Mutating an antibody against an acyltransferase

The target was an acyltransferase, with this sequence: MKVHGPTELSASTHLGRNVNFNGLRVNGTGTLRIGDNFHSGEDCLIVTQNHRYHGEALPYDANYDLLPVTVGDNVWFGSRVTVLGGVTIGEGAIVQAASCVVKDVPAGAIVGGHPASQFSERDMAHYERLKSEDRFH

The starting antibody Fv, numbered sequentially along each chain, was: VH: QVQLVQSGAEVKKPGASVKVSCKAFGYTLTSYFLHWVRQAPGQGLEWVGWINPKNGDTNYAQKFQGRVTMTRDTSISTAYMELSRLRSDDTAVYYCARGFGYSGAFDIWGQGTMVTVSS VL: DIQMTQSPSSVSASVGDRVTIACRASESTEILVNWYQQRPGKAPQLLIYANSNLESGVPSRFSGSGSGTDFTLTINSLQPEDFATYYCQQVFGGIFTFGGGTKLEIK

Structure prediction before any mutation:
């Protein structure tokens, strides 16, 4: 694990190998799984829980809904990416800087925006060749 | 040689529909998003939308929602854009373009199809 | 949506001149900007992608730079074939937008 900027992981965070953080904070106690060869830009946020707004107090009560997040192998986040709870980000996905991921991201998809949506994709033949040859940064 | 070849010019009356084709040569159509971009005479470029030829998913600019339909036939490496309820301000050259990379560039362009809408 | 404001709208220059074309984004979102050349009567062609990467086959006199909201295309020694309209373009939130174009005319 390499850390090149402020990073705060939860006790419920599980990391693969060769992960690199230029700055990432996890908010919440829901499970976060990050696969191998993950790279983040600066000032990223992953949310793994929400306050319960439908309970006995305003604007929310003392309870949380836990919303686990899974990030596959070989994923790259640009700087200032936010991921909301309960999503799966498929292997090889790329998330454009300053994006907010609010739903699942397919493997190899390139997504961006607030909320993030797909606008491109990897050449999967090229990706699978590099993966089979262990060509990791 | 990688190229996109479009169907010929169209002249239509207001209220009609037009369907423009874009055939891919030298690359696999389903490996890249395909975009449509139009240009009114003497004006700039305007993005219409894209299709993912692999699965048929589409995304249209808000201005064209409800009037544009993008389709493809992968067996003949061809994408289509259909624009309905035509009006005179739809007069433009319509380009197809191949999507490229994480910056969302258009690296290969068709030659353009002139669509003229006049009474 | 992010609007791209391109300036100047036209420029007149001589062969050998250095020309700089600007493109400004309406919001600072860390977007990447692509640049196109459109010769009269022709389809656009990609020149620069992701701010500064030269597309294959494009002469080295073209360069791109910028970040944040301010992006530039520079032609360092204008040639007669560079006589065209130039567009910037970006994508964010699934929405693709072009600048208004800059027409480069030879004196």
């Amino acid at each position: 694990m390499k850390v090149h900027g402020p990073t705060e992981l939860s006790a419920s965070t599980h990391l693969g190998r060769n992960v690199n953080f230029n700055g990432l904070r996890v908010n919440g106690t829901g499970t976060l799984r990050i696969g191998d060869n993950f790279h983040s830009g600066e000032d990223c946020l992953i949310v793994t829980q929400n306050h319960r707004y439908h309970g006995e107090a305003l604007p929310y009560d003392a309870n949380y809904d836990l919303l686990p997040v899974t990030v596959g192998d070989n994923v790259w986040f640009g700087s200032r990416v936010t991921v909301l709870g309960g999503v799966t980000i498929g292997e090889g996905a790329i998330v454009q800087a300053a994006s907010c991921v609010v739903k699942d991201v397919p493997a190899g998809a390139i997504v961006g925006g607030h909320p993030a949506s797909q606008f491109s994709e990897r050449d999967m033949a090229h990706y699978e060749r590099l993966k089979s040859e262990d060509r990791f940064h | 040689q990688v190229q996109l070849v479009q169907s010929g010019a169209e002249v239509k009356k207001p209220g009609a529909s037009v369907k423009v084709s874009c055939k891919a040569f030298g690359y696999t159509l389903t490996s890249y998003f395909l975009h449509w971009v139009r240009q009114a005479p003497g004006q700039g470029l305007e993005w219409v939308g894209w299709i993912n030829p692999k699965n048929g998913d589409t995304n249209y600019a808000q201005k064209f929602q409800g009037r544009v339909t993008m389709t493809r036939d992968t067996s003949i490496s061809t994408a289509y854009m259909e624009l309905s309820r035509l009006r005179s301000d739809d007069t433009a050259v319509y380009y197809c373009a191949r999507g490229f990379g994480y910056s969302g560039a258009f690296d290969i362009w068709g030659q353009g199809t002139m669509v003229t809408v006049s009474s | 949506d992010i609007q791209m404001t391109q300036s100047p709208s036209s420029v007149s220059a001589s062969v050998g001149d250095r020309v700089t074309i600007a493109c400004r984004a309406s919001e600072s979102t860390e977007i990447l900007v692509n640049w196109y050349q459109q010769r009269p009567g022709k389809a656009p062609q990609l020149l620069i992608y992701a701010n500064s990467n030269l597309e294959s086959g494009v002469p080295s006199r073209f360069s791109g730079s910028g970040s944040g909201t301010d992006f530039t295309l520079t032609i360092n020694s204008l040639q007669p074939e560079d006589f065209a309209t130039y567009y910037c373009q970006q994508v964010f939130g699934g929405i693709f937008t072009f600048g208004g174009g800059t027409k480069l005319e030879i004196k």

All structures and binding effects here came from model predictions, and experiments might tell a different story.

Round 1. Heavy-chain Ser31Tyr was predicted to weaken binding. The serine, in CDR-H1, had only grazed the target's Glu121. The much larger tyrosine could not be placed reliably, so the contacts offered no explanation. The starting antibody remained the working design.

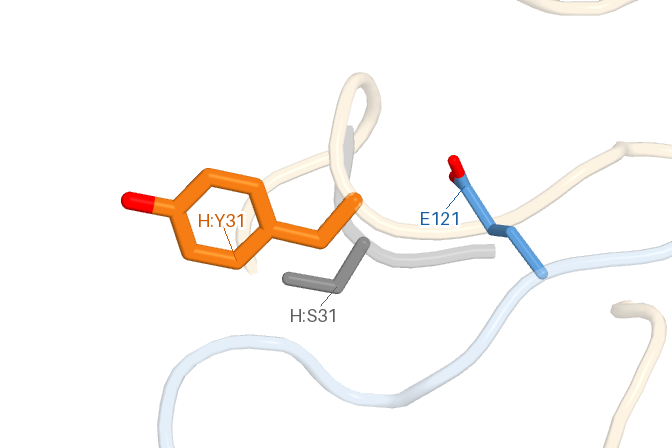
Heavy-chain Ser31Tyr near target Glu121, with the old side chain in gray, the new one in orange and the target in blue. Each close-up shows one of several predicted models, with close polar atoms joined by dashes; the text follows the consensus of the predictions, so the two can differ.

Round 2. Light-chain Phe92Trp was expected to enhance affinity, and it entered the working design. In CDR-L3, the phenylalanine had rested against the target's Ala98 and Gly113. Tryptophan kept that footing and also reached Gln96, while light-chain Glu30 gained contact with target Ala98. Small residues such as alanine and glycine leave backbone exposed, and the broader indole ring probably covered that surface more fully.

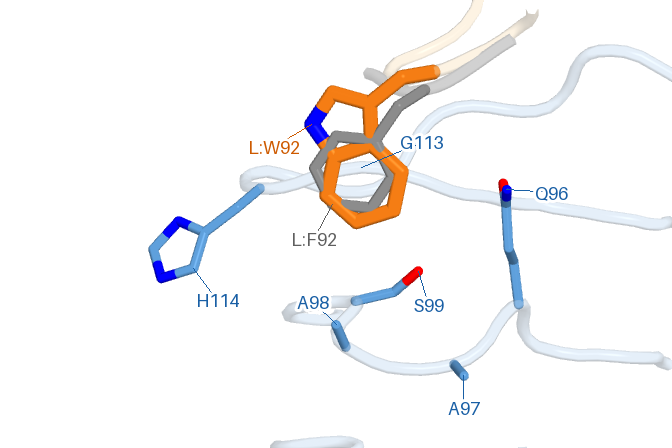
Light-chain Phe92Trp with target Gln96, Ala98, Gly113 and their neighbors.

Round 3. Heavy-chain Asp57Asn with light-chain Val91Ala/Trp92Phe was predicted to reduce affinity, and the set was dropped. Heavy-chain position 57 had no lasting contact in either form. Shortening light-chain Val91 removed its hydrophobic contact with target Phe119, a plausible cost. Light-chain Phe92 touched the same residues as the tryptophan had, and light-chain Gly93 gained a backbone hydrogen bond to target Gln96, but no single mutation could be blamed.

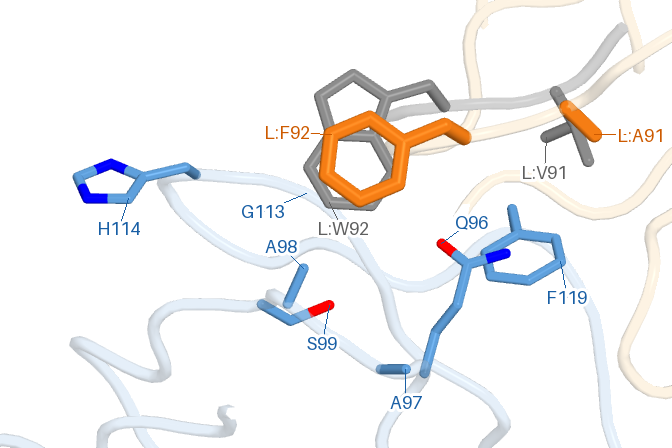
Light-chain Val91Ala/Trp92Phe among target residues including Gln96, Ala98, Gly113 and Phe119.

Round 4. For heavy-chain Ser31Thr/Lys54Arg/Tyr102Ile, the prediction was stronger binding, and all three were carried forward. Threonine made contact with target Asp123. Arginine, in CDR-H2, preserved the lysine's salt bridge to target Glu121, which also gained a hydrogen bond from heavy-chain Asn52. In CDR-H3, isoleucine stayed against target Ile94 but gave up the tyrosine's contact with Trp76. Better pairing around the glutamate may have helped, although the mutations were not tested separately.

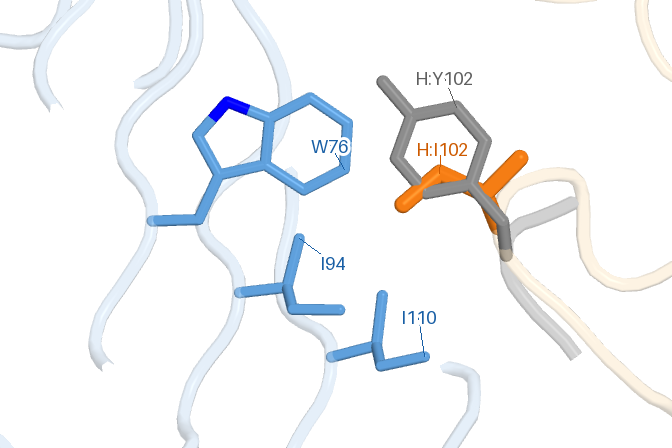
Heavy-chain Tyr102Ile beside target Trp76, Ile94 and Ile110.

Round 5. Heavy-chain Asn52His left predicted affinity essentially unchanged. Histidine, like asparagine, hydrogen-bonded to target Glu121, and it also leaned against that residue. Meanwhile, heavy-chain Thr31 lost its contact with target Asp123. The gain and loss may have cancelled, or the shared hydrogen bond may have been what mattered. The working design kept asparagine.

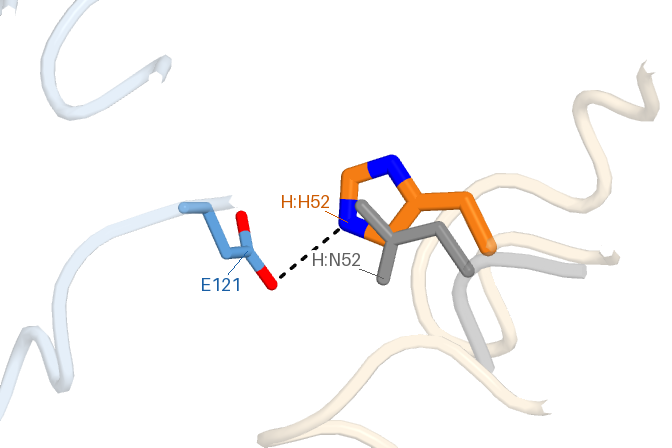
Heavy-chain Asn52His next to target Glu121.

Round 6. Heavy-chain Leu29Phe/Phe100Gly was predicted to strengthen binding, and the pair joined the working design. The contacts did not explain why. Position 29 in CDR-H1 had no stable contact before or after, and position 100 in CDR-H3 only brushed target Ser120 either way. An effect on loop shape was possible, since glycine allows backbone angles that other residues resist.

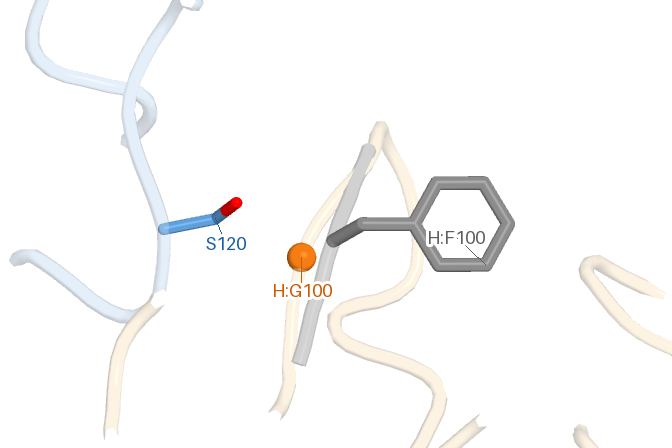
Heavy-chain Phe100Gly near target Ser120.

Round 7. With heavy-chain Phe33Met, affinity was expected to fall, so phenylalanine stayed. Its ring, in CDR-H1, had lain along a target strand across Gln118, Phe119, Ser120 and Glu121. Methionine held on to Gln118 alone. This single mutation suggested that being hydrophobic was not enough here, and that the strand suited a broad, rigid ring.

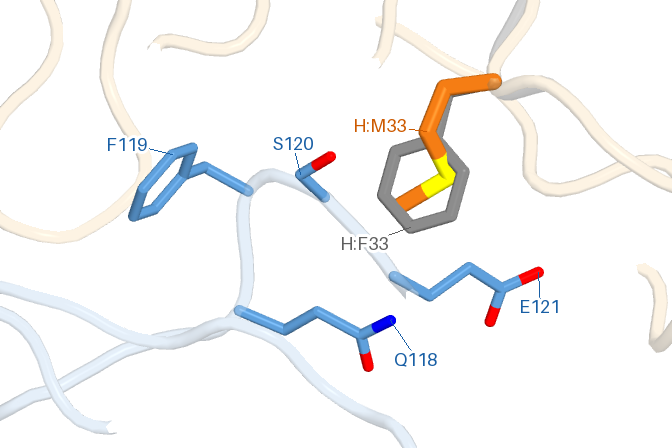
Heavy-chain Phe33Met along target Gln118, Phe119, Ser120 and Glu121.

Round 8. Heavy-chain Thr31Ser with light-chain Leu32Phe/Trp92Phe was predicted to weaken binding greatly and was set aside. The antibody shifted on the target. Heavy-chain Ser31 and light-chain Phe32 made only glancing contacts, like their predecessors, while light-chain position 92 lost target Gly113. Heavy-chain Phe33 and Asn52 let go of target Glu121, and light-chain Glu30 no longer nestled against target Arg80. New contacts formed, from heavy-chain Trp50, Gly101 and Ile102 to target Phe119, Glu121 and Trp76 respectively, but they apparently did not repay the losses.

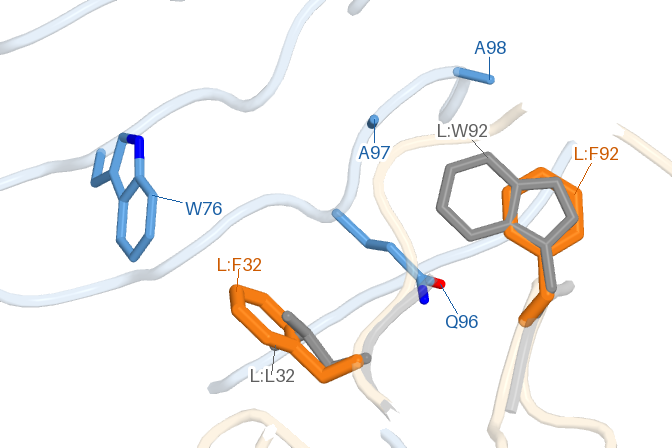
Light-chain Leu32Phe/Trp92Phe with target Trp76, Gln96, Ala97 and Ala98, the earlier antibody overlaid on the new pose.

Round 9. Heavy-chain Gly100Lys/Ser103His with light-chain Trp92Met was expected to reduce affinity sharply, and none was kept. The heavy-chain positions lost their faint contacts with target Ser120 and Phe119. Methionine retained target Gly113 but not Gln96 or Ala98, and light-chain Glu30 lost its backbone hydrogen bond to Gln96. Heavy-chain Ile102 did reach target Trp76. Losing the indole's coverage was a likely contributor, though the CDR-H3 mutations could have shared the cost.

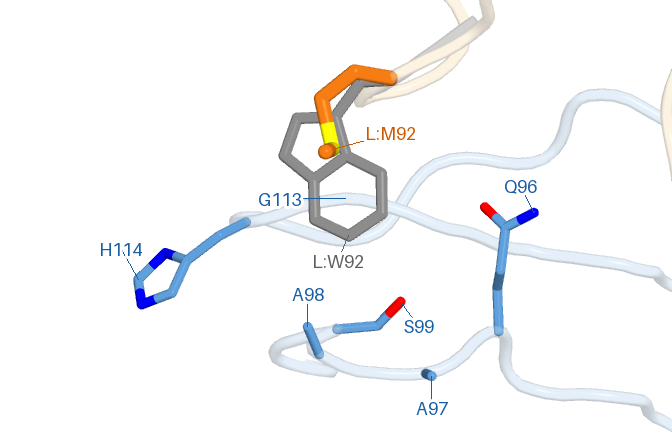
Light-chain Trp92Met with target Gln96, Ala98, Gly113 and adjoining residues.

Round 10. Much weaker binding was predicted for heavy-chain Thr30Lys with light-chain Trp92Tyr, leaving the working design as it was. Lysine merely skimmed target Glu121, as threonine had. Tyrosine kept only target Gly113, and the backbone hydrogen bond between light-chain Glu30 and target Gln96 disappeared again. A smaller aromatic ring seemed a poor substitute for tryptophan, although an effect of the lysine could not be excluded.

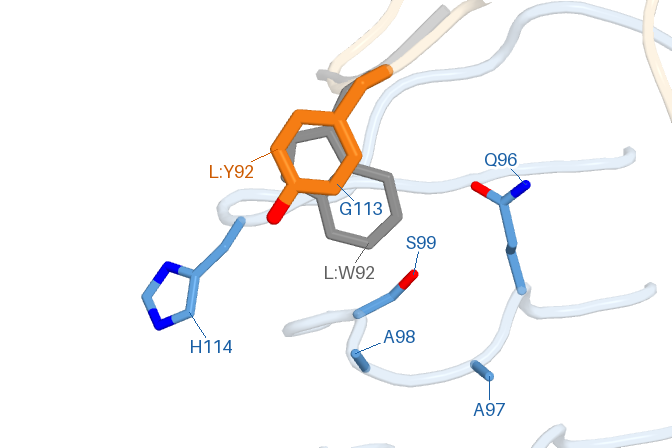
Light-chain Trp92Tyr near target Gln96 through Ser99, Gly113 and His114.

Round 11. Heavy-chain Gly101His was expected to reduce affinity and was not adopted. This CDR-H3 glycine had formed a backbone hydrogen bond to target Ser120, whereas histidine hardly met that residue. A bulky side chain probably kept the loop from settling close enough to make the bond.

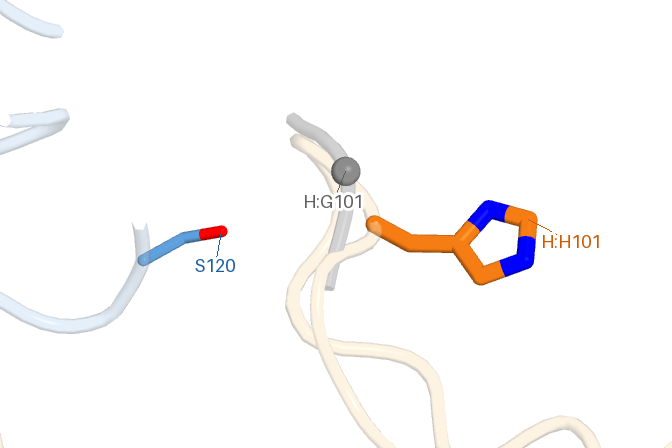
Heavy-chain Gly101His beside target Ser120.

Round 12. Heavy-chain Phe33Asp with light-chain Gly94His brought a large predicted loss of affinity, and both were discarded. Aspartate removed the ring from the target strand and put a negative charge near target Glu121, where repulsion was likely. Hydrogen bonds were lost from heavy-chain Asn52 to that glutamate, and from light-chain Glu30 and Gly93 to target Gln96 and Gly112 respectively. The histidine bonded to target Ser117, and light-chain Val91 and Gly93 gained backbone bonds to Gln96, but these evidently fell short of compensating.

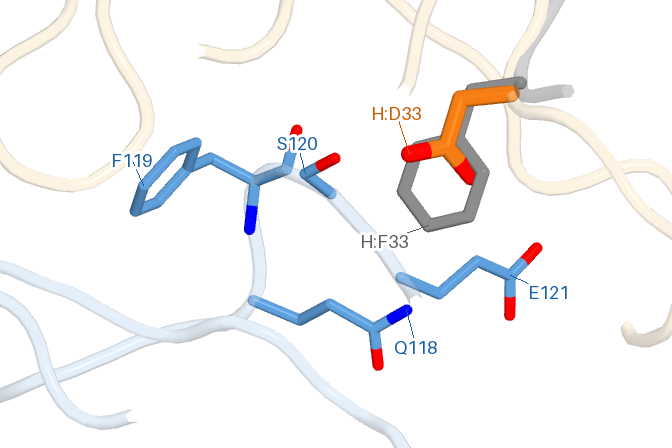
Heavy-chain Phe33Asp with target Gln118 through Glu121.

Round 13. Heavy-chain Gly101Ala/Gly104Pro with light-chain Phe96Val was predicted to weaken binding substantially, so the working design stood. Alanine preserved the backbone hydrogen bond to target Ser120, and proline sat more closely against target Phe119 than glycine had. However, the shorter valine lost the light-chain ring's contact with Phe119. Heavy-chain Ile102 also left target Ile94, and light-chain Glu30 lost its bond to target Gln96. The missing ring, a stiffened CDR-H3 or both could have been responsible.

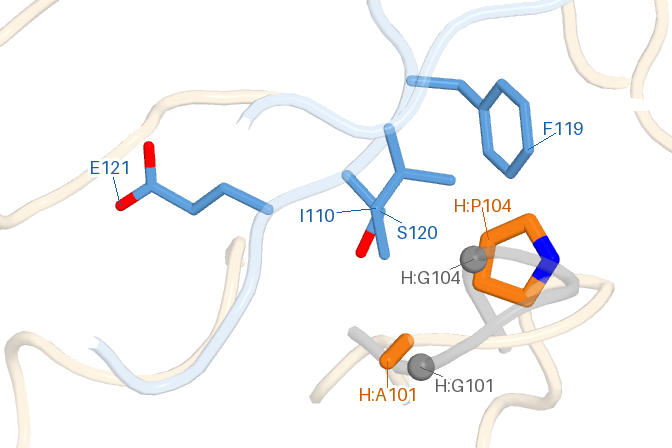
Heavy-chain Gly101Ala/Gly104Pro with target Ile110, Phe119, Ser120 and Glu121.

Round 14. On its own, light-chain Trp92Phe was expected to reduce affinity greatly, and tryptophan was retained. Phenylalanine lay against target Gly113 and His114, giving up Gln96 and Ala98, and light-chain Glu30 again lost its backbone hydrogen bond to Gln96. This reversal isolated position 92 and agreed with round 2. The larger ring seemed both to cover the patch and to support a neighboring loop's interaction.

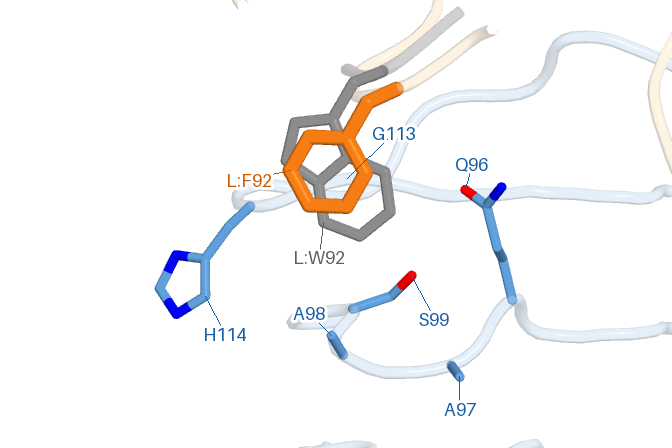
Light-chain Trp92Phe among target residues including Gln96, Ala98, Gly113 and His114.

Round 15. Binding was predicted to weaken with heavy-chain Asn52Gln and light-chain Glu30Ile, and neither was taken forward. Glutamine maintained the hydrogen bond to target Glu121. In CDR-L1, isoleucine still touched target Ala97 but lost the glutamate's salt bridge to Arg80, backbone hydrogen bond to Gln96 and contact with Ala98. That made the light-chain mutation the likelier cause, since a hydrocarbon cannot pair with arginine's positive charge.

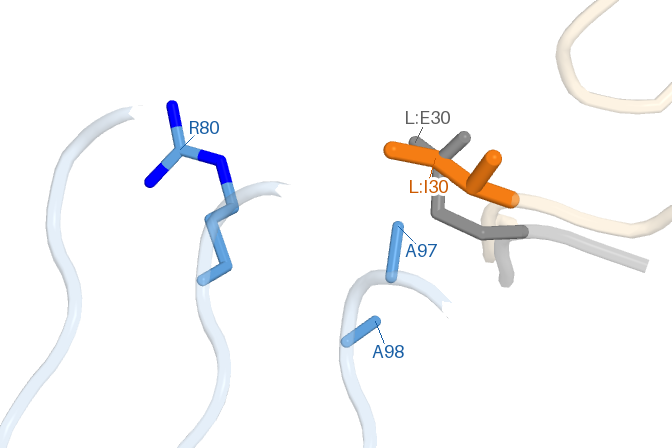
Light-chain Glu30Ile beside target Arg80, Ala97 and Ala98.

Round 16. Heavy-chain Arg54His with light-chain Ile31Tyr/Val91Ile was expected to reduce affinity steeply and was rejected. Histidine, shorter than arginine and mostly neutral, lost the salt bridge to target Glu121. Light-chain position 31 still only grazed target Gln96, position 91 still met target Phe119, and light-chain Leu32 gained contact with Gln96. The broken charge pair was the most visible explanation, though the added light-chain bulk might also have mattered.

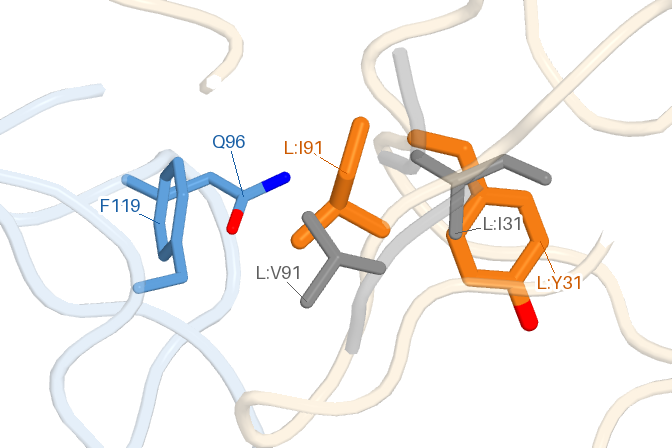
Light-chain Ile31Tyr/Val91Ile with target Gln96 and Phe119.

The best design overall was the one reached in round 6: VH: QVQLVQSGAEVKKPGASVKVSCKAFGYTFTTYFLHWVRQAPGQGLEWVGWINPRNGDTNYAQKFQGRVTMTRDTSISTAYMELSRLRSDDTAVYYCARGGGISGAFDIWGQGTMVTVSS VL: DIQMTQSPSSVSASVGDRVTIACRASESTEILVNWYQQRPGKAPQLLIYANSNLESGVPSRFSGSGSGTDFTLTINSLQPEDFATYYCQQVWGGIFTFGGGTKLEIK

It carried heavy-chain Leu29Phe/Ser31Thr/Lys54Arg/Phe100Gly/Tyr102Ile and light-chain Phe92Trp. It was predicted to bind far more strongly than the starting antibody, and its interface was modelled with confidence.

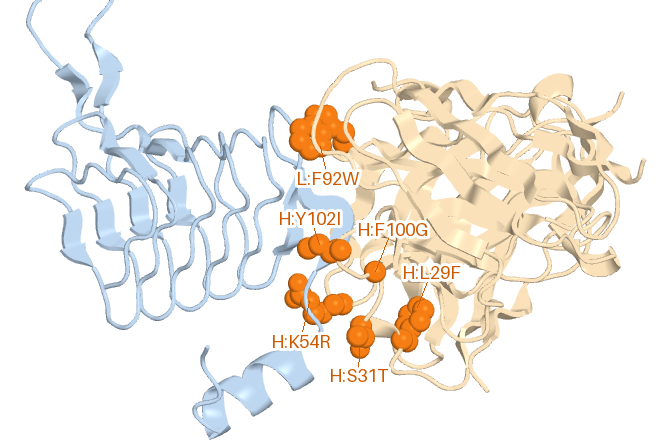
The whole final complex, with the target in pale blue, the antibody in pale orange and the side chains that differ from the start as orange spheres.

So what did this target want from a binder? The predictions favored broad aromatic side chains, above all tryptophan at light-chain 92 over target Gln96, Ala98 and Gly113, and phenylalanine at heavy-chain 33 along the target strand from Gln118 to Glu121. They also favored glycine over histidine at heavy-chain 101, where a backbone hydrogen bond reached target Ser120. Each of these preferences rested on a single mutation.

The combined mutations gave less direct support to the rest. They pointed to complementary charges, with light-chain Glu30 facing target Arg80 and a long, positive side chain at heavy-chain 54 facing target Glu121, assisted by a hydrogen-bond donor at heavy-chain 52. The favored design also held hydrophobic light-chain Val91 and Phe96 against target Phe119, heavy-chain Ile102 against target Ile94, and the backbone of light-chain Gly93 bonded to that of target Gly112. The predictions argued against shrinking the key rings, crowding heavy-chain 101, breaking either salt bridge or placing a negative charge beside target Glu121, even when new contacts appeared elsewhere.